A binder for this site had to satisfy two kinds of chemistry at once: strands offering backbone hydrogen-bonding groups and acidic side chains, and leucines and a tryptophan offering nonpolar surface. The target was a YgiT-type zinc finger protein from Cytophagales, possibly a single domain of it.

Target: MNWPNDTLLETHVRYILDMNGQLYVFENVPARVNLTTDEQFFTPATVRRIQQIALSAKPPTQTIQVGLYEWGNAA

The binder was an antibody Fv, numbered sequentially along each chain. Its residues carry VH or VL here, and residues without a chain label belong to the target.

Starting design: VH: EVKLVESGEGLVKPGGSLKLSCAASGFTFSSSIMSWVRQTPEKRLDWVAYIKQDGSEKYYADTVKGRFTISRDNARNTLYLQMSSLKSEDTAMYYCTRYPKSNTDNFFYVWGTGTTVTVSS VL: DIVMTQSQKFMSTSVGDRVSVTCKASQNINNKLAWYQQKSGQSPKVVIYSASRRLSGVPDRFTGSGSGTDFTLTISNVQSEDLAEYFCHQYSNDRTTFGGGTKLEIK

The two are predicted to dock like this:
């Protein structure tokens, strides 16, 4: 049994959105994932839901720490 | 395209040691969670260990904990399994496996060709 | 640990038939179950994940069903190339476990 090059997995992934200078992390977002390339695809309904949540005034369920690195400080 | 090739097969005495390697190609190795799964001569499948993308978190089945070490070299696209204090029940075909990129579906999508470890008294 | 039981070790069938392979979990695993096909001399290959989802390229005669503790892989219109051993696999927790396997023989 051979898998096609464009085999897609229907699953859930993390989605990161940088909008209006603010970073949003969405866990367990419905997606289709190319199992060879790891490319992720989202339906228009999913994208709209992400945008609606990001534009809402609702507080996040939790916050996480992320590293901030400036390019050019390698010396 | 996507390919996993194990090596390091051997016949060892109980108490001996052996190191397995898995060469990966056709995908971004450093962004993938990797695992070892073994199949006994009776065809039973046992998960052995998995390792997170950067190698910082490692998890082991109870039957191998303290005796086996999973590791990875992301620069060389290689997964390793260092086995020590080997027992006869460790005799199996060892498969290198890859998880899909997913928060929720942690099944073994890609399997290597396998390499044989025989532990005989 | 969650014990996965495949009570049928061997099953015989004929081309064109319908066969069902069963798998029972010792506790609720929701839908976190995969089915693997292993042909002689080959590595296992996943055919079903999330209990009922087929990977692209898997023939639609393969159907996964069930949730909770009782799961079934059904192969309709069995073909000679379906001769294989079939394993269920739970991934509801980090201590992931497999069923003992069911070998399907084609008469």
């Amino acid at each position: 049994m051979n898998w096609p090059n464009d085999t897609l997995l229907e699953t859930h992934v993390r989605y990161i959105l940088d909008m209006n200078g603010q970073l949003y992390v969405f866990e367990n977002v419905p997606a289709r994932v190319n199992l060879t390339t790891d490319e992720q695809f989202f339906t228009p309904a999913t994208v709209r839901r992400i945008q609606q949540i990001a534009l809402s005034a609702k507080p996040p369920t939790q916050t996480i720490q992320v590293g901030l690195y400036e390019w050019g400080n390698a010396a | 395209e996507v390919k996993l090739v194990e090596s390091g097969e051997g016949l060892v005495k109980p108490g001996g040691s052996l190191k397995l390697s898995c060469a990966a190609s056709g995908f971004t190795f450093s962004s993938s969670i990797m695992s070892w799964v073994r199949q006994t001569p009776e065809k039973r499948l046992d998960w052995v260990a998995y390792i997170k993308q950067d190698g910082s978190e490692k998890y082991y089945a109870d039957t191998v904990k303290g005796r086996f070490t999973i590791s990875r070299d992301n620069a060389r696209n290689t997964l390793y399994l260092q086995m020590s204090s080997l027992k006869s029940e460790d005799t199996a075909m060892y498969y290198c496996t890859r998880y899909p990129k997913s928060n929720t579906d942690n099944f073994f999508y890609v399997w290597g060709t396998g390499t044989t470890v025989t532990v005989s008294s | 640990d969650i014990v996965m039981t495949q009570s049928q070790k061997f099953m015989s069938t004929s081309v064109g038939d319908r066969v069902s392979v069963t798998c029972k979990a010792s506790q609720n695993i929701n839908n976190k179950l995969a089915w693997y096909q292993q042909k002689s001399g080959q590595s296992p290959k996943v055919v079903i994940y999330s209990a009922s989802r087929r990977l692209s390229g898997v023939p639609d005669r393969f159907t996964g069903s069930g949730s909770g503790t009782d799961f079934t892989l059904t192969i309709s219109n069995v073909q000679s190339e379906d001769l294989a051993e079939y394993f269920c696999h739970q991934y509801s927790n980090d201590r992931t476990t497999f069923g003992g396997g069911t070998k399907l023989e084609i008469k």

Every structure was modelled, and every statement about binding came from a computed assessment of the interface, with nothing measured.

## Variant 1: VH 105 and VL 56

In VH p.Asp105Gln / VL p.Ser56Ala, the original aspartate had hydrogen-bonded to Thr11 and the serine had rested against Thr7. Predicted affinity following these edits turned out far lower, and the starting sequence remained the working design. The model could not place the variant reliably, so neither edit could be singled out.

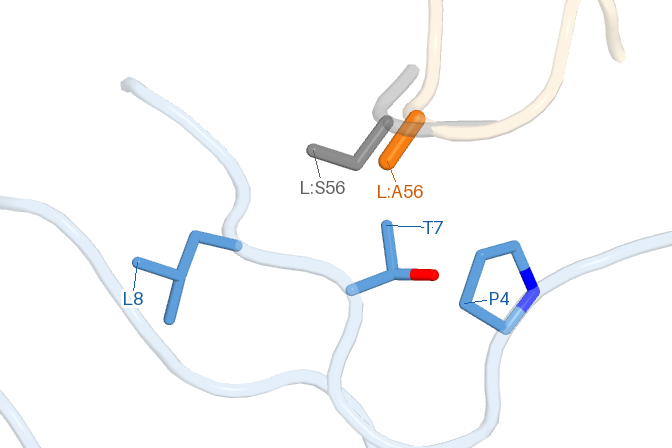
VL p.Ser56Ala is shown near Pro4, Thr7 and Leu8, with the old side chain gray, the new one orange and target residues blue. In every panel, a dashed line is a polar contact in that particular model; only those that persist from model to model count as bonds in the text.

## Variant 2: VH 31 and VH 103

Before VH p.Ser31Asn / p.Asn103Gln, VH Ser31 only grazed Asp38. VH Asn103, in CDR-H3, paired backbones with His12, hydrogen-bonded to Glu27 and the Arg14 backbone, and lay against His12, Val13 and Asn28. What the pair produced was tighter predicted binding, and it became the working design.

VH Gln103 kept those hydrogen bonds, added one to the Asn28 backbone and lay against Val13 and Arg14. VH Tyr109 gained a backbone hydrogen bond to Trp3, while VH Asn31 stayed marginal. The longer amide plausibly reached more polar partners, although it was not tested alone.

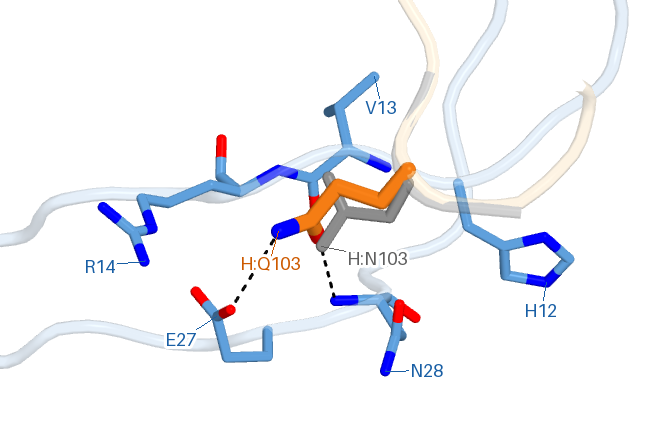
VH p.Asn103Gln is shown with His12, Val13, Arg14, Glu27 and Asn28.

## Variant 3: VH 105 and VL 56

VH p.Asp105Gly / VL p.Ser56Thr replaced the aspartate bonded to Thr11 and a serine now only skimming Trp3, Thr7 and Leu8. Placed in the working design, the pair shifted predicted binding very unfavorably and was dropped. No dependable complex emerged. Glycine could offer Thr11 no side-chain bond and may have loosened the loop.

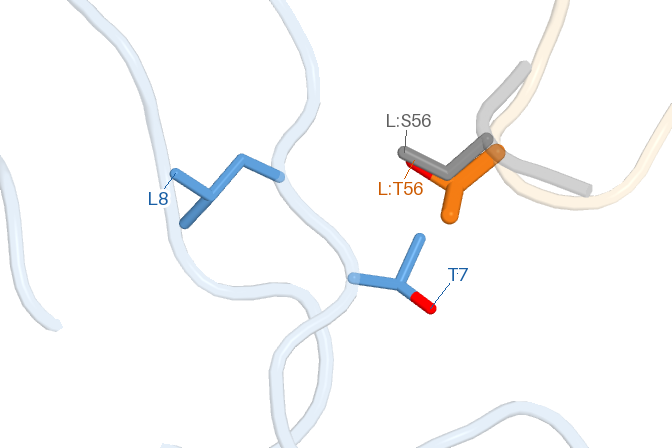
VL p.Ser56Thr is shown beside Thr7 and Leu8.

## Variant 4: VH 98 and VL 49

In VH p.Arg98Asn / VL p.Tyr49Ala, the arginine had formed a salt bridge with Asp38 and a hydrogen bond to the Leu35 backbone. The framework tyrosine had covered Leu9 and bonded to the Glu10 backbone. Computed affinity turned out much lower, and the edits were discarded. The binding geometry was uncertain, but losing both a charge pair and an aromatic surface was a likely cause.

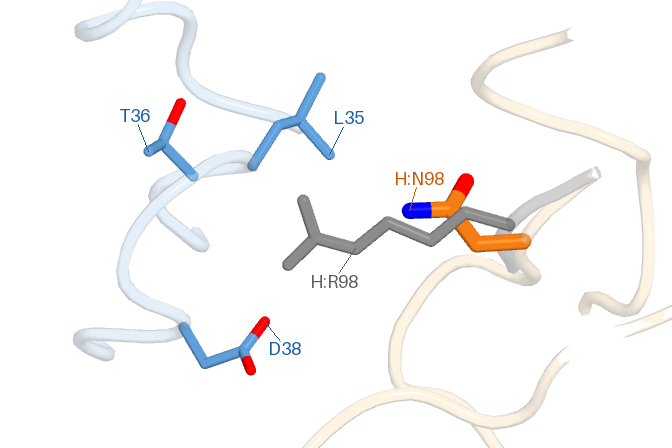
VH p.Arg98Asn, laid onto the earlier design's pose, is shown with Leu35, Thr36 and Asp38.

## Variant 5: VH 27 and VL 53

VH p.Phe27Trp / VL p.Arg53Asn changed a ring at the fringe of Thr36 and an arginine salt-bridged to Glu10. What this produced was essentially unaltered predicted binding, so the working design stood. Both new residues made only glancing contact, while VH Tyr109 settled against Trp3. The Glu10 salt bridge seemed dispensable, perhaps because exposed charge pairs gain little over solvation by water.

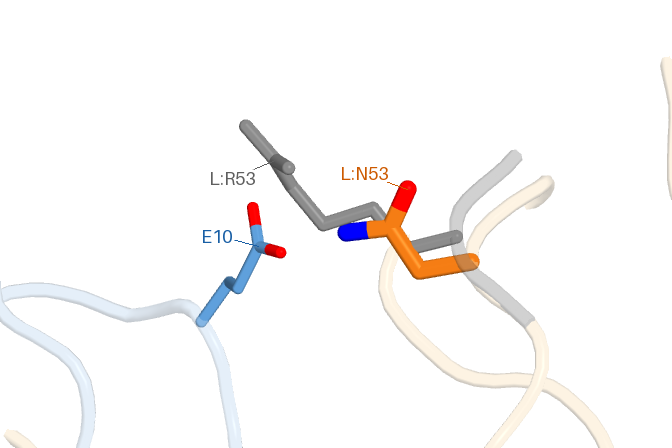
VL p.Arg53Asn is shown opposite Glu10.

## Variant 6: VH 100 and VH 109

Before VH p.Pro100Val / p.Tyr109Phe, the proline lay against Leu9, while the tyrosine touched Leu35 and hydrogen-bonded to Trp3 and the Leu35 backbone. These edits left modelled binding about where it was and were not kept. VH Val100 contacted Leu35 instead, and VH Phe109 met Trp3, Thr7 and Leu35 without the hydrogen bonds. Nonpolar contact may have made up for them.

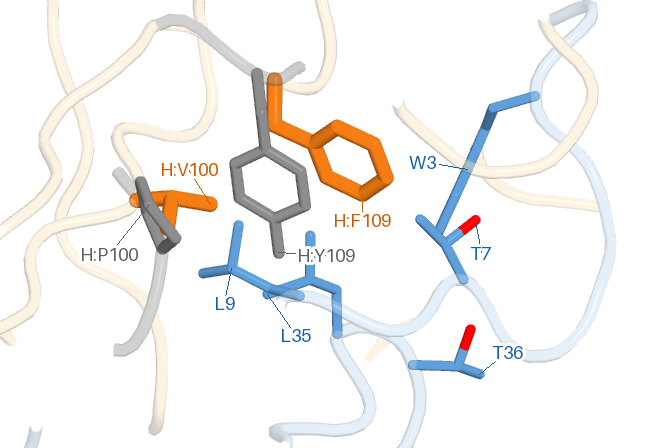
VH p.Pro100Val / p.Tyr109Phe is shown among Trp3, Thr7, Leu9, Leu35 and Thr36.

## Variant 7: VH 102 and VH 105

VH p.Ser102Thr / p.Asp105Ser altered two residues that each hydrogen-bonded to Thr11. Predicted affinity turned out far lower, and the working design was retained. Yet both new residues still bonded to Thr11, and VH Thr102 also reached Val13 and Val33. VH Lys101 lost touch with Asp38, but it had done so harmlessly in variant 6. The contacts did not explain this decline.

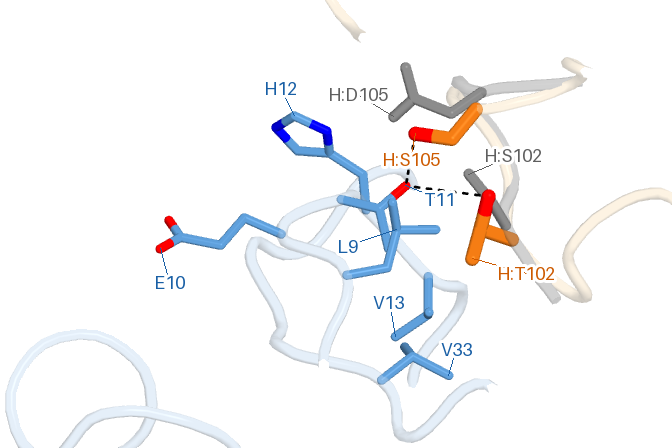
VH p.Ser102Thr / p.Asp105Ser is shown along Leu9 through Val13, with Val33.

## Variant 8: VH 98 and VL 49

VH p.Arg98Asn / VL p.Tyr49Gln again replaced the partners of Asp38 and Leu35, and of Leu9 and Glu10. The pair produced much weaker predicted binding and was set aside. The model found no convincing arrangement. Glutamine could hydrogen-bond where alanine could not, but that did not rescue a design lacking both the ring and the arginine.

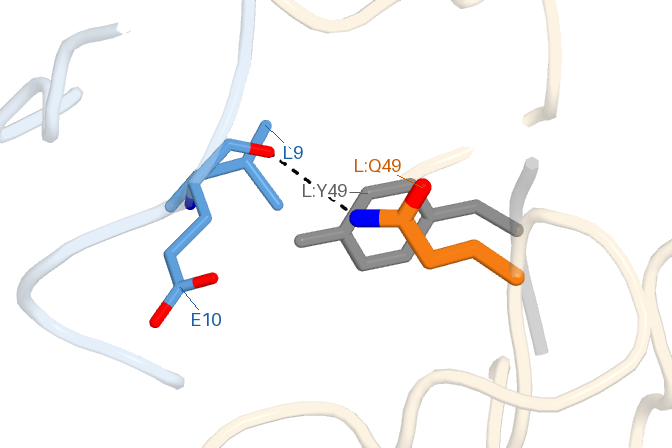
VL p.Tyr49Gln is shown beside Leu9 and Glu10.

## Variant 9: VH 107 and VL 56

In VH p.Phe107Ile / VL p.Ser56Gln, the phenylalanine had leaned on Leu9 and the serine had brushed Trp3, Thr7 and Leu8. The pair shifted predicted binding favorably and was carried forward.

VL Gln56 lay against Thr7 and hydrogen-bonded to the Leu8 backbone, whereas VH Ile107 scarcely reached Leu9. VH Pro100 gained contact with Leu35 and VH Thr104 bonded to the His12 backbone, though VH Tyr109 lost its hydrogen bonds. Glutamine's reach, greater than that of serine, alanine or threonine, may have helped, but the credit belonged to the pair.

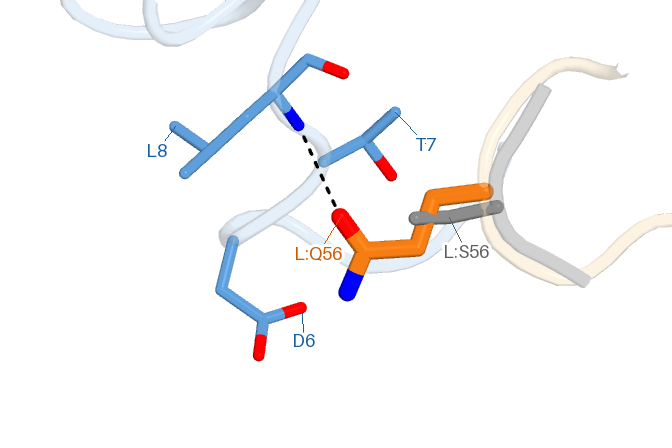
VL p.Ser56Gln is shown with Asp6, Thr7 and Leu8.

## Variant 10: VH 107 and VL 49

VH p.Ile107Leu / VL p.Tyr49His changed a marginal neighbor of Leu9 and the tyrosine spanning Leu9 and the Glu10 backbone. Computed affinity turned out far lower, and neither edit was kept. The complex could not be modelled with confidence. With VH Arg98 intact, suspicion fell on histidine, whose smaller, more polar ring might not replace tyrosine.

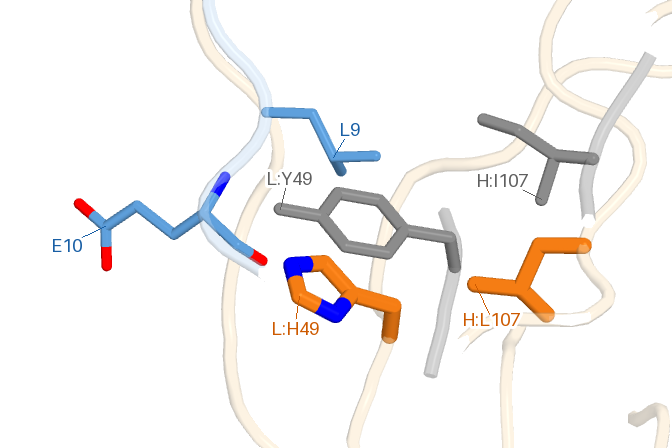
VH p.Ile107Leu / VL p.Tyr49His is shown near Leu9 and Glu10.

## Variant 11: VH 103 and VL 49

VH p.Gln103Tyr / VL p.Tyr49Asp replaced the glutamine bonded to His12, Arg14, Glu27 and Asn28, and the tyrosine over Leu9. The result was much weaker predicted binding, so the working design stayed. No trustworthy placement was found. A bulky ring could have disrupted the amide's network, and aspartate could have been repelled by Glu10.

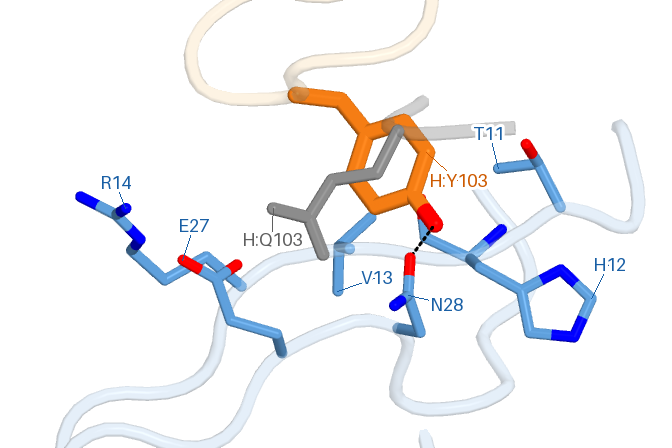
VH p.Gln103Tyr is shown with Thr11 through Arg14, Glu27 and Asn28.

## Variant 12: VH 98 and VL 49

In VH p.Arg98Lys / VL p.Tyr49Lys, the arginine had engaged Asp38 and the backbones of Leu35 and Thr36, and the tyrosine still met Leu9 and Glu10. The edits shifted predicted binding sharply for the worse and were dropped. The binder's position was unresolved. Lysine kept the charge at VH 98 without arginine's spread of hydrogen-bond donors, but losing the tyrosine might alone have sufficed.

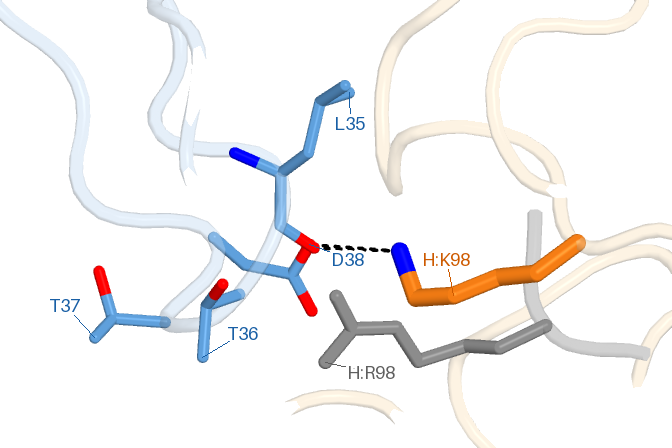
VH p.Arg98Lys is shown with Leu35, Thr36, Thr37 and Asp38.

## Variant 13: VH 98 and VH 109

VH p.Arg98Glu / p.Tyr109Met reversed the charge facing Asp38 and removed a ring touching Trp3, Thr7 and Leu35. Predicted affinity turned out far lower, and the variant was abandoned. No reliable structure resulted. Repulsion between glutamate and Asp38 was a reasonable explanation, possibly compounded by the missing ring.

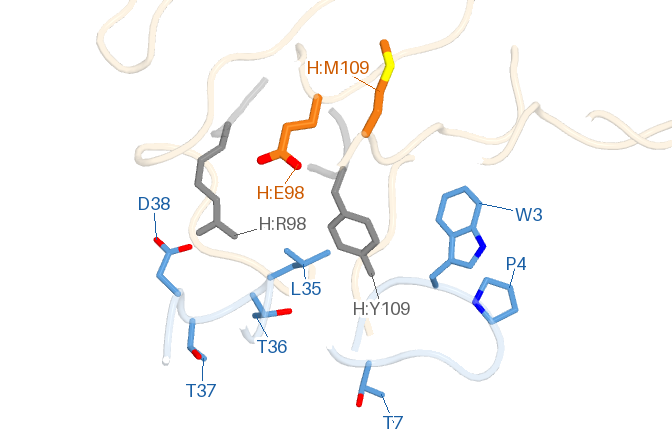
VH p.Arg98Glu / p.Tyr109Met is shown with Trp3, Thr7 and Leu35 through Asp38.

## Variant 14: VH 32 and VH 110

Before VH p.Ser32Gly / p.Val110Met, the serine made only faint contact with Asp38, as did the valine with Leu35. What the pair produced was tighter predicted binding, and it became the working design.

VH Met110 reached Thr36. VH Gly32 made no lasting contact, but neighboring VH Asn31 now hydrogen-bonded to Asp38, while VH Arg98 lost its bond to the Leu35 backbone. Glycine may have let CDR-H1 adjust as methionine added surface, though their effects were not separated.

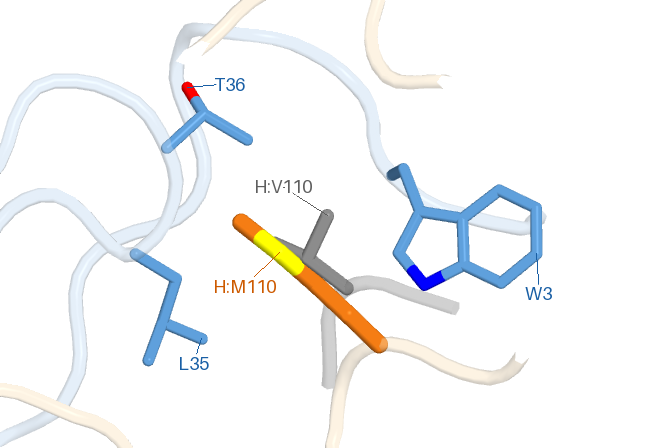
VH p.Val110Met is shown with Trp3, Leu35 and Thr36.

## Variant 15: VH 105 and VL 53

VH p.Asp105Tyr / VL p.Arg53Pro replaced the aspartate that touched and bonded to Thr11 and the arginine paired with Glu10. These edits shifted predicted binding very unfavorably and were not adopted. The model gave no credible complex. Since the salt bridge had been expendable earlier, loss of the aspartate or backbone strain from proline seemed likelier causes.

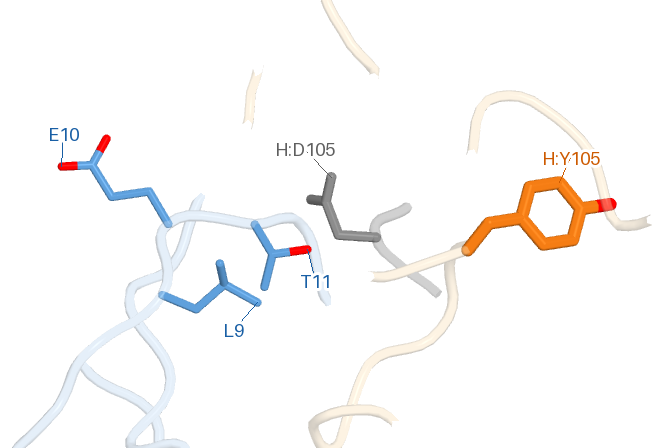
VH p.Asp105Tyr is shown beside Leu9, Glu10 and Thr11.

## What the predictions favored

The best design was variant 14, carrying VH p.Ser31Asn / p.Ser32Gly / p.Asn103Gln / p.Phe107Ile / p.Val110Met and VL p.Ser56Gln. Its interface was confidently modelled, and its predicted binding was far better than at the start.

Final design: VH: EVKLVESGEGLVKPGGSLKLSCAASGFTFSNGIMSWVRQTPEKRLDWVAYIKQDGSEKYYADTVKGRFTISRDNARNTLYLQMSSLKSEDTAMYYCTRYPKSQTDNIFYMWGTGTTVTVSS VL: DIVMTQSQKFMSTSVGDRVSVTCKASQNINNKLAWYQQKSGQSPKVVIYSASRRLQGVPDRFTGSGSGTDFTLTISNVQSEDLAEYFCHQYSNDRTTFGGGTKLEIK

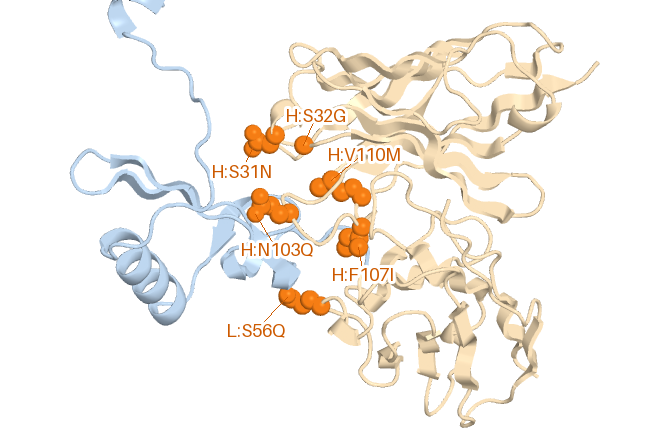
The final complex is shown with the target pale blue, the binder pale orange and side chains that differ from the start as orange spheres.

The predictions favored a polar CDR-H3 along Thr11 and His12, with VH Ser102, Thr104 and Asp105, and VH Gln103 reaching toward Arg14, Glu27 and Asn28. They favored VH Arg98 opposite Asp38, supported by VH Asn31 beside a glycine, and VL Tyr49 across Leu9 and the Glu10 backbone. At the edges, they suited a long amide at VL 56 for the Asp6 and Leu8 backbones, an aromatic ring at VH 109 for Trp3 and Leu35, and methionine at VH 110 for Thr36. Valine at VH 100 and asparagine at VL 53 appeared tolerated.

The changes to avoid were replacements of VH Arg98, VH Asp105 and VL Tyr49. Every variant that altered one of them was predicted to bind far more weakly, although each also carried a second edit.